# Mutating a nanobody against ribosomal protein mL53

The target was mL53, a protein of the large mitochondrial ribosomal subunit, from Hyloidea. The site spanned a helix, neighbouring strands and loops.

Target sequence, possibly a single domain: MAAAKGMNVVLKSVRSISVRLCPLRPNVQSTREFLEVINIKKIRTTNTNCKIDVDVRHDNSEPVVDILFGDGERLVIKSENVTCKEMLAKLSAVCSTKDQQAKEKK

Starting nanobody: QVQLVESGGGLVQAGGSLRLSCVVSGSTISSNTMGWYRQAPGKQRELVAAIFSANIPGYVDSVKGRFTISKDNAKKTVYLQMNSLKPEDTADYFCNLIQYGRNARNVWGQGTQVTVSS

Folding the sequences together gives this model.
Amino acid sequence: MAAAKGMNVVLKSVRSISVRLCPLRPNVQSTREFLEVINIKKIRTTNTNCKIDVDVRHDNSEPVVDILFGDGERLVIKSENVTCKEMLAKLSAVCSTKDQQAKEKK
Amino acid sequence: QVQLVESGGGLVQAGGSLRLSCVVSGSTISSNTMGWYRQAPGKQRELVAAIFSANIPGYVDSVKGRFTISKDNAKKTVYLQMNSLKPEDTADYFCNLIQYGRNARNVWGQGTQVTVSS
């Protein structure tokens, strides 16, 4: 799908991203799209140390995107009713804030 | 019309390896979610592994480190490399294609039997 939207994401401050989903459950499309976008080469190369893990389930559990930042803060999105664009916007906003804070400490 | 044909099943000793293949016709696989499921006698079908676009795999805990899912988009083929096989891996293995969204579809193959003897 259109990889250009939300492409300002820089993963410098992100330690790991864990995505949980049941492939056969309805309403997982936005979570799957999010996983696709964050794995685009342009975004992945912004932090080669960022661990991306996928927890596939068959228990009909709701999809979850769990982001752990280098400073220990966590962003957890219950993504069933959240669009990929909304998830990327939130991630980008948090990353921008943390990147700014890191520059100020130097 | 989308069809999925599995192959590569058979009889193998515990600790051995098998490689399953699933050839897809009538569709591309690059943007779809592909998966392997299995069904042992008397049990419900269960997920083994899935592979998402951009070659992103996911595994259930019981097969992590032993099984590898991969795909070749040009050949429209999905693979499951199964190493360190155990008797509890004995099952019919089914390939799955999921297309999400407005034109959603969920397509299954016929299955290929894997039997792991002790």

Residues were numbered sequentially along each chain, not by an antibody scheme. All structures and binding changes came from computation, not experiment.

Initially, binder F52 sat among target L21, R32, L35, V54 and V56. Binder S53 hydrogen-bonded to E36 on the target helix, and binder Y100 to the backbone of P23 in a target loop. Each trial mutated the reference, meaning the best design up to that point.

## Trial 1: A54G/A104I

The A54G/A104I variant showed improved predicted binding and became the reference. Neither alanine had held a steady contact. In CDR3, I104 now lay against target P26, while G54 in CDR2 grazed target E36. Binder Y59 gained backbone hydrogen bonds to target V54 and V56, pairing like adjacent strands. Binder F52 traded target L35 for P23, and binder W108 left target L24. Either mutation could have driven the gain.

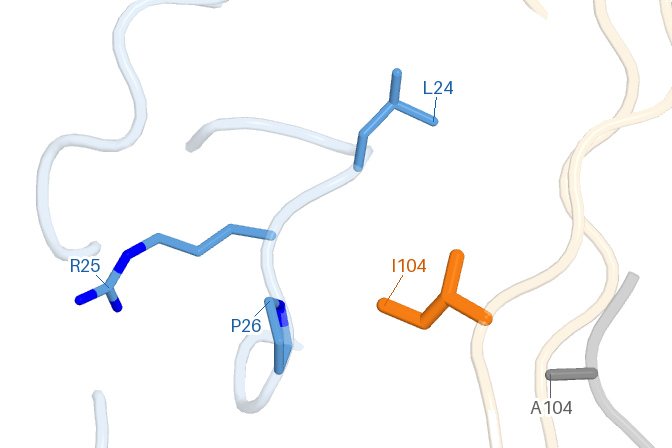
A104I near target L24, R25 and P26, with the old binder laid onto the new pose (old side chain gray, new orange, target blue). These views use one predicted model apiece and draw its polar contacts as dashes; some don't hold up in repeat predictions, and the text doesn't count them.

## Trial 2: Y59F

Y59F was predicted to bind about as well and was not kept. This CDR2 residue retained its hydrogen bonds to target V54 and V56. They ran through the backbone, which probably made the hydroxyl dispensable.

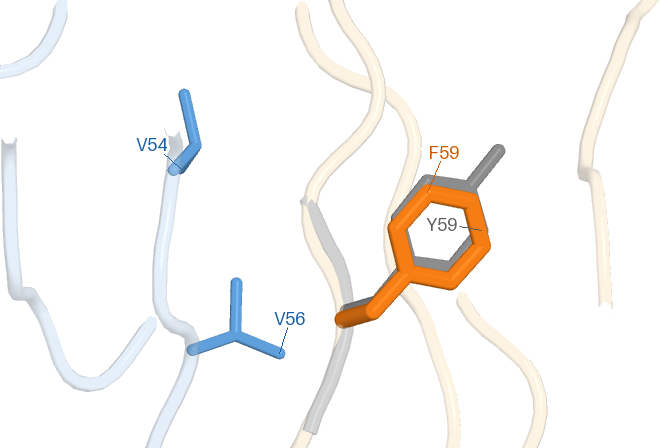
Y59F beside target V54 and V56.

## Trial 3: I56L/G58T

My read on I56L/G58T: probably a large loss in predicted affinity. In the reference CDR2, I56 rested on target L35, E36 and N39, and G58 skimmed target V54 and V56. The variant had no reliable pose, so I could not separate the reshaped side chain at 56 from the added bulk at 58.

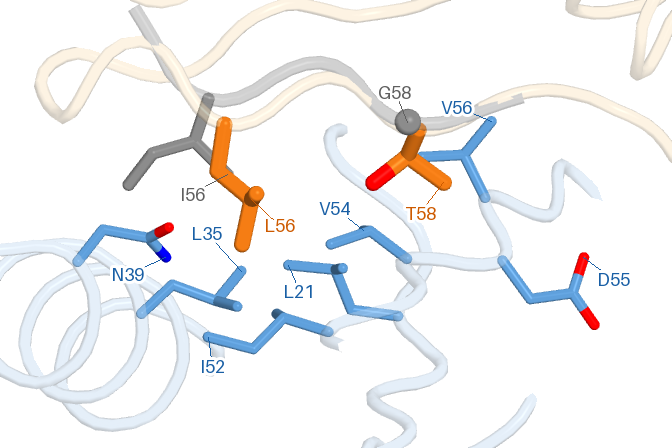
I56L/G58T laid onto the earlier pose, near target L35, N39, V54 and V56.

## Trial 4: F52Y

The F52Y variant showed sharply reduced predicted binding and could not be placed with confidence. The CDR2 phenylalanine had nestled among target L21, P23, R32 and V56. This mostly nonpolar pocket may have offered a hydroxyl neither room nor a partner.

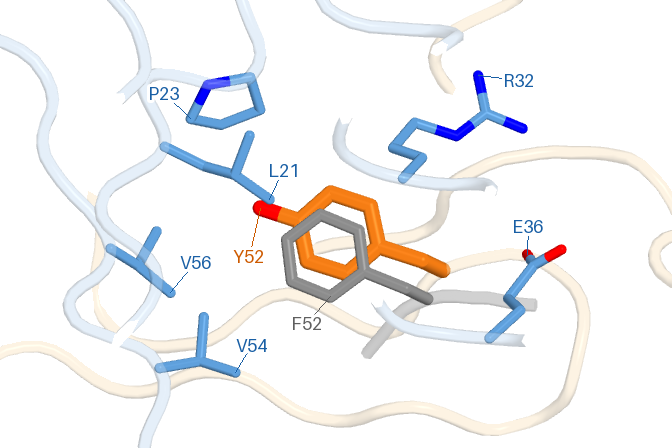
F52Y among target L21, P23, R32 and V56.

## Trial 5: G58V/Y100W/N106I

G58V/Y100W/N106I was predicted to bind far worse, and its pose was uncertain. In CDR3, Y100 had hydrogen-bonded to target R32 and the P23 backbone, while N106 brushed target L24. Tryptophan lacks tyrosine's hydroxyl, and valine may have crowded the target strand, but no single cause could be assigned.

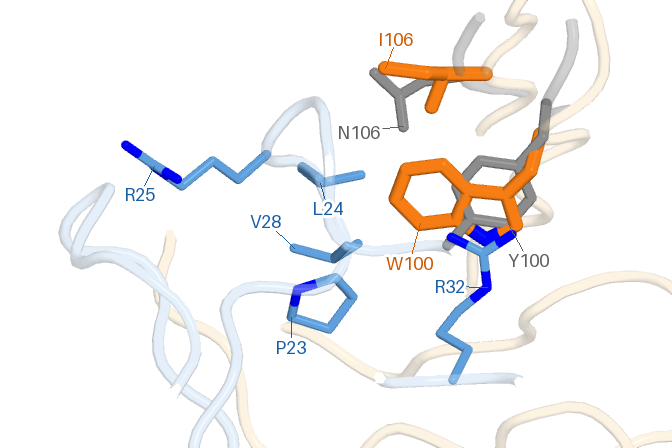
Y100W and N106I laid onto the earlier pose, near target P23, L24 and R32.

## Trial 6: T33I/Y100L

For T33I/Y100L, the prediction was a large affinity loss, with no dependable pose. T33 in CDR1 had only grazed target P23 and R32. Leucine could not make the side-chain hydrogen bonds of binder Y100, a plausible cause, although T33I may have contributed.

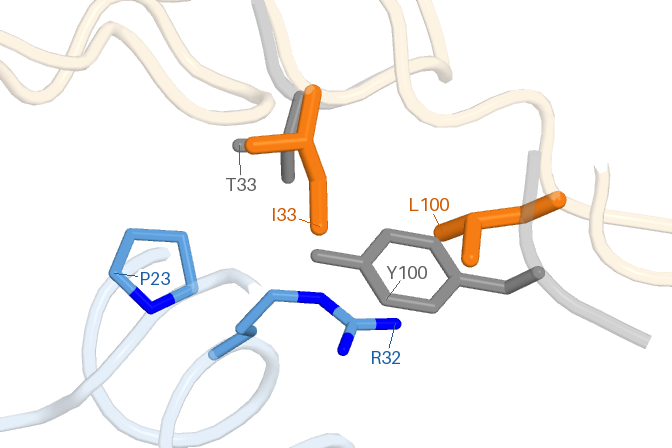
T33I/Y100L laid onto the earlier pose, near target P23 and R32.

## Trial 7: G58S

G58S showed greatly reduced predicted binding and no settled pose. Binder G58 lay beside target V54 and V56, next to the backbone pairing at binder 59. Since even serine was costly, I inferred that this close approach needed glycine's small size or backbone freedom. That could also account for the threonine and valine variants.

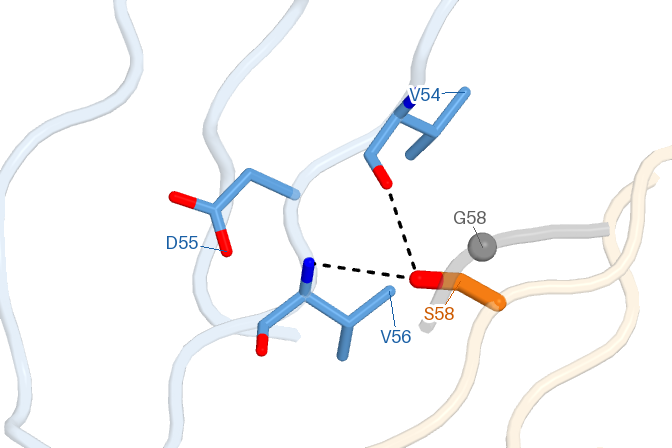
G58S beside target V54, D55 and V56.

## Trial 8: S53A/I56V/Q99R

The S53A/I56V/Q99R variant was predicted to bind better and became the reference. Binder A53 gave up serine's hydrogen bond to target E36, and the shorter binder V56 kept target L35 and N39 but left E36. Position 99 in CDR3 had no steady contact before or after, and framework Y37 lost target L24. The contacts did not explain the gain, but the serine bond appeared expendable.

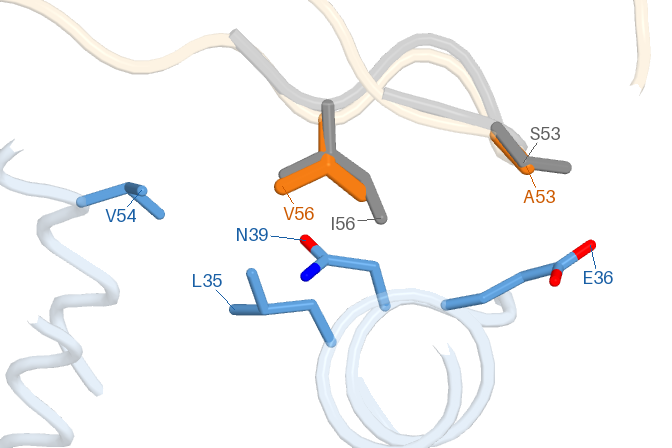
S53A and I56V near target L35, E36 and N39.

## Trial 9: V56P/G58R/Y59E

I read V56P/G58R/Y59E as a probable large loss in computed affinity, with no trustworthy pose. It altered the binder's helix contact at 56, the glycine at 58 and the backbone-paired residue at 59. Arginine's bulk might have sufficed, though proline could also have distorted CDR2.

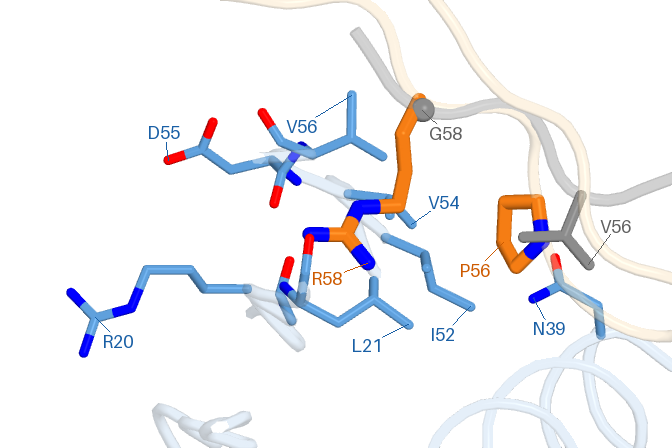
V56P and G58R laid onto the earlier pose, near target N39, V54, D55 and V56.

## Trial 10: N106Q

N106Q showed improved predicted binding and became the reference. Asparagine had only brushed target L24, whereas glutamine, one methylene longer, settled against it. The extra reach apparently outweighed the lost contacts of binder Y37 with target H58 and binder I98 with target P23.

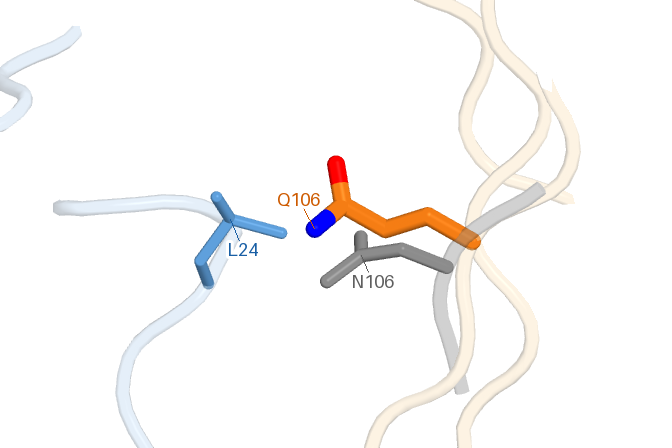
N106Q beside target L24.

## Trial 11: G54R/Y59M

G54R/Y59M was predicted to bind worse. Binder M59 preserved the backbone pairing. Binder R54 leaned on target E36 and I40 without forming a salt bridge, binder A53 moved against E36, and binder V56 lost target L35. Arginine may have shifted CDR2 along the helix, but losing the ring at 59 could also have mattered.

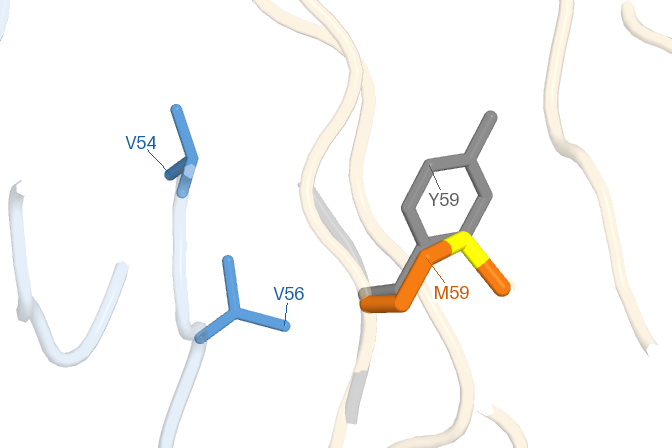
Y59M beside target V54 and V56.

## Trial 12: A53L/P57H/G58D

My read on A53L/P57H/G58D: probably a steep fall in predicted affinity. All three original CDR2 residues had sat lightly on the target, at E36, V54 or V56. With larger replacements, no credible pose emerged. This fitted the need for glycine at binder 58 without isolating it.

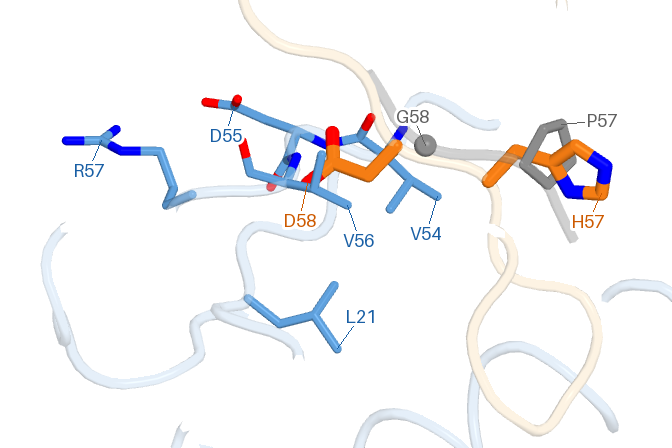
P57H and G58D laid onto the earlier pose, near target V54, D55 and V56.

## Trial 13: G54A/Q106N

G54A/Q106N, which restored two starting residues, showed much weaker predicted binding. Binder A54 pressed on target E36, and binder V56 lost target L35. Binder N106 and I104 both withdrew from target L24, and regained contacts at binder Y37 and I98 did not compensate. The drop exceeded the earlier gain from N106Q, suggesting that the methyl at 54 carried its own cost.

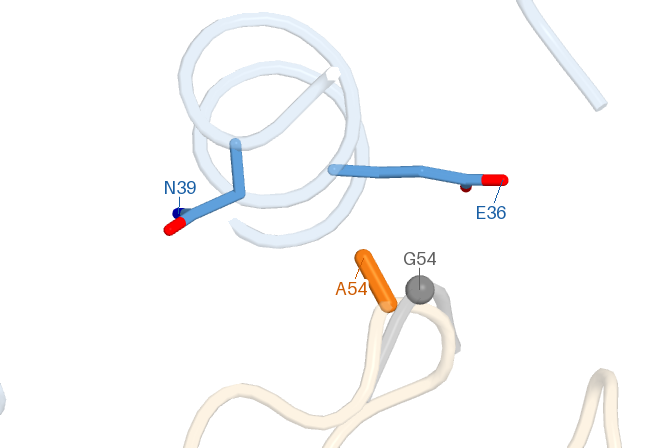
G54A near target E36 and N39.

## Trial 14: Y100D

Y100D was predicted to bind far worse. Aspartate formed a salt bridge with target R32, but lost tyrosine's packing against that residue and its hydrogen bond to the target P23 backbone. An exposed charge pair was apparently a poor substitute for the ring and hydroxyl.

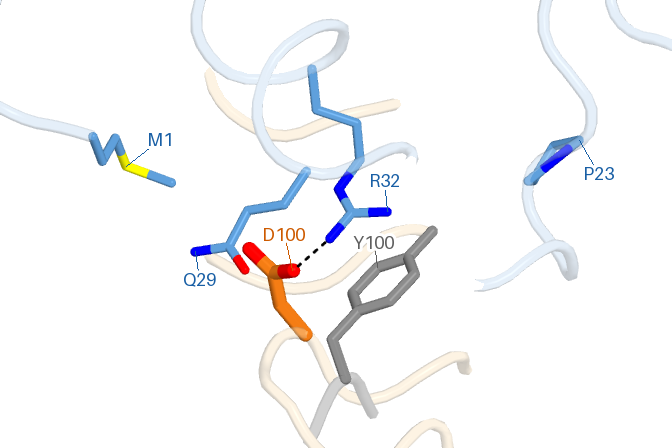
Y100D near target P23, Q29 and R32.

## Trial 15: F52A

For F52A, I expected a large affinity loss, and the pose was unresolved. Alanine presumably left the pocket of target L21, P23, R32 and V56 unfilled. Together with F52Y, this suggested a close fit to phenylalanine.

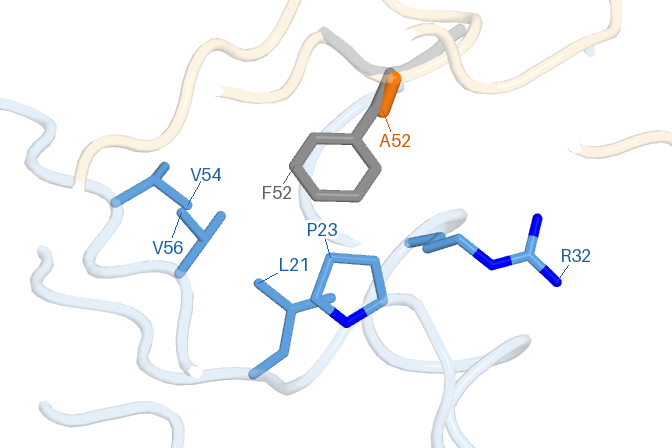
F52A laid onto the earlier pose, among target L21, P23, R32 and V56.

## Trial 16: G54A/I104P/Q106N

G54A/I104P/Q106N showed strongly reduced predicted binding. Binder I104 had covered target L24, R25 and P26, whereas proline held no steady contact. Binder Y59 lost its backbone pairing and binder F52 lost target P23, although framework Y37 and R45 picked up target H58. Trial 13 had kept the pairing, so proline probably shifted the pose, but the other two mutations were already costly without it.

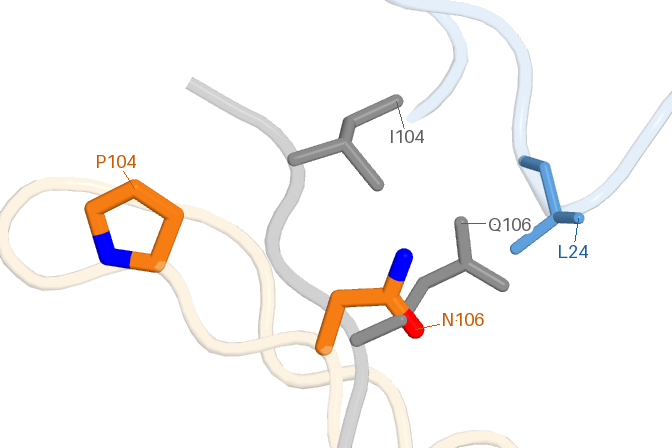
I104P and Q106N near target L24, with the old binder laid onto the new pose.

## Trial 17: A50S/G54D

A50S/G54D was predicted to bind far worse. In CDR2, S50 grazed target P23 and V56 as alanine had, while D54 lost the light contact with target E36. New hydrogen bonds from binder S31 and T33 to target R32 did not compensate. Repulsion from E36, or a hydroxyl beside nonpolar residues, could have been responsible.

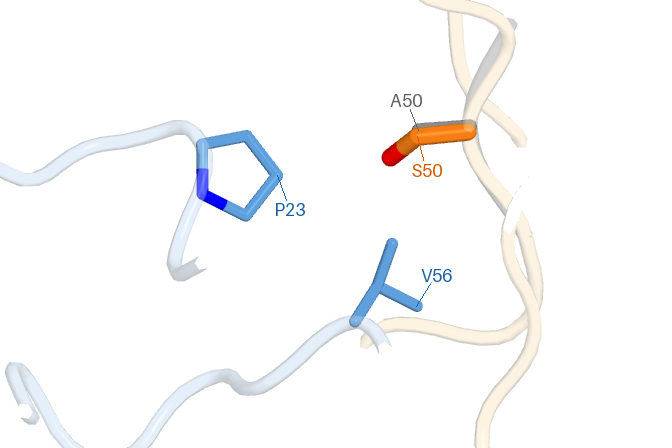
A50S beside target P23 and V56.

## The final design

The best design came from trial 10 and carried S53A/A54G/I56V/Q99R/A104I/N106Q. It had a confidently modelled interface and was predicted to bind far better than the starting nanobody.

Final sequence: QVQLVESGGGLVQAGGSLRLSCVVSGSTISSNTMGWYRQAPGKQRELVAAIFAGNVPGYVDSVKGRFTISKDNAKKTVYLQMNSLKPEDTADYFCNLIRYGRNIRQVWGQGTQVTVSS

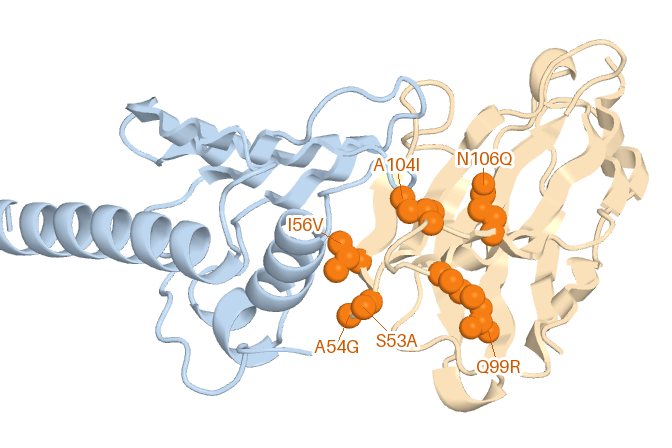
The final complex, with the target pale blue, the binder pale orange and side chains that differ from the start as orange spheres.

## What this target wants from a binder

The predictions favored phenylalanine at binder 52, filling the pocket of target L21, P23, R32 and V56, and tyrosine at binder 100, bridging target R32 and the P23 backbone. They favored glycine at binder 58, beside a backbone pairing with target V54 and V56, where binder 59 could be tyrosine or phenylalanine.

Against the target helix, small residues fared best: binder A53, G54 and V56, though these were only tested in combinations. The target's L24–P26 loop suited side chains with nonpolar reach, supplied by binder I98, I104 and Q106. Framework L47 and V60 added packing on target V56, and binder K64 formed a salt bridge with target D53. None of these three was varied, nor was binder D61, which lay near the like-charged target D55.

The predictions argued against any side chain at binder 58, shrinking or hydroxylating F52, trading Y100 for a salt bridge and, less certainly, enlarging G54 or shortening the reach at 104.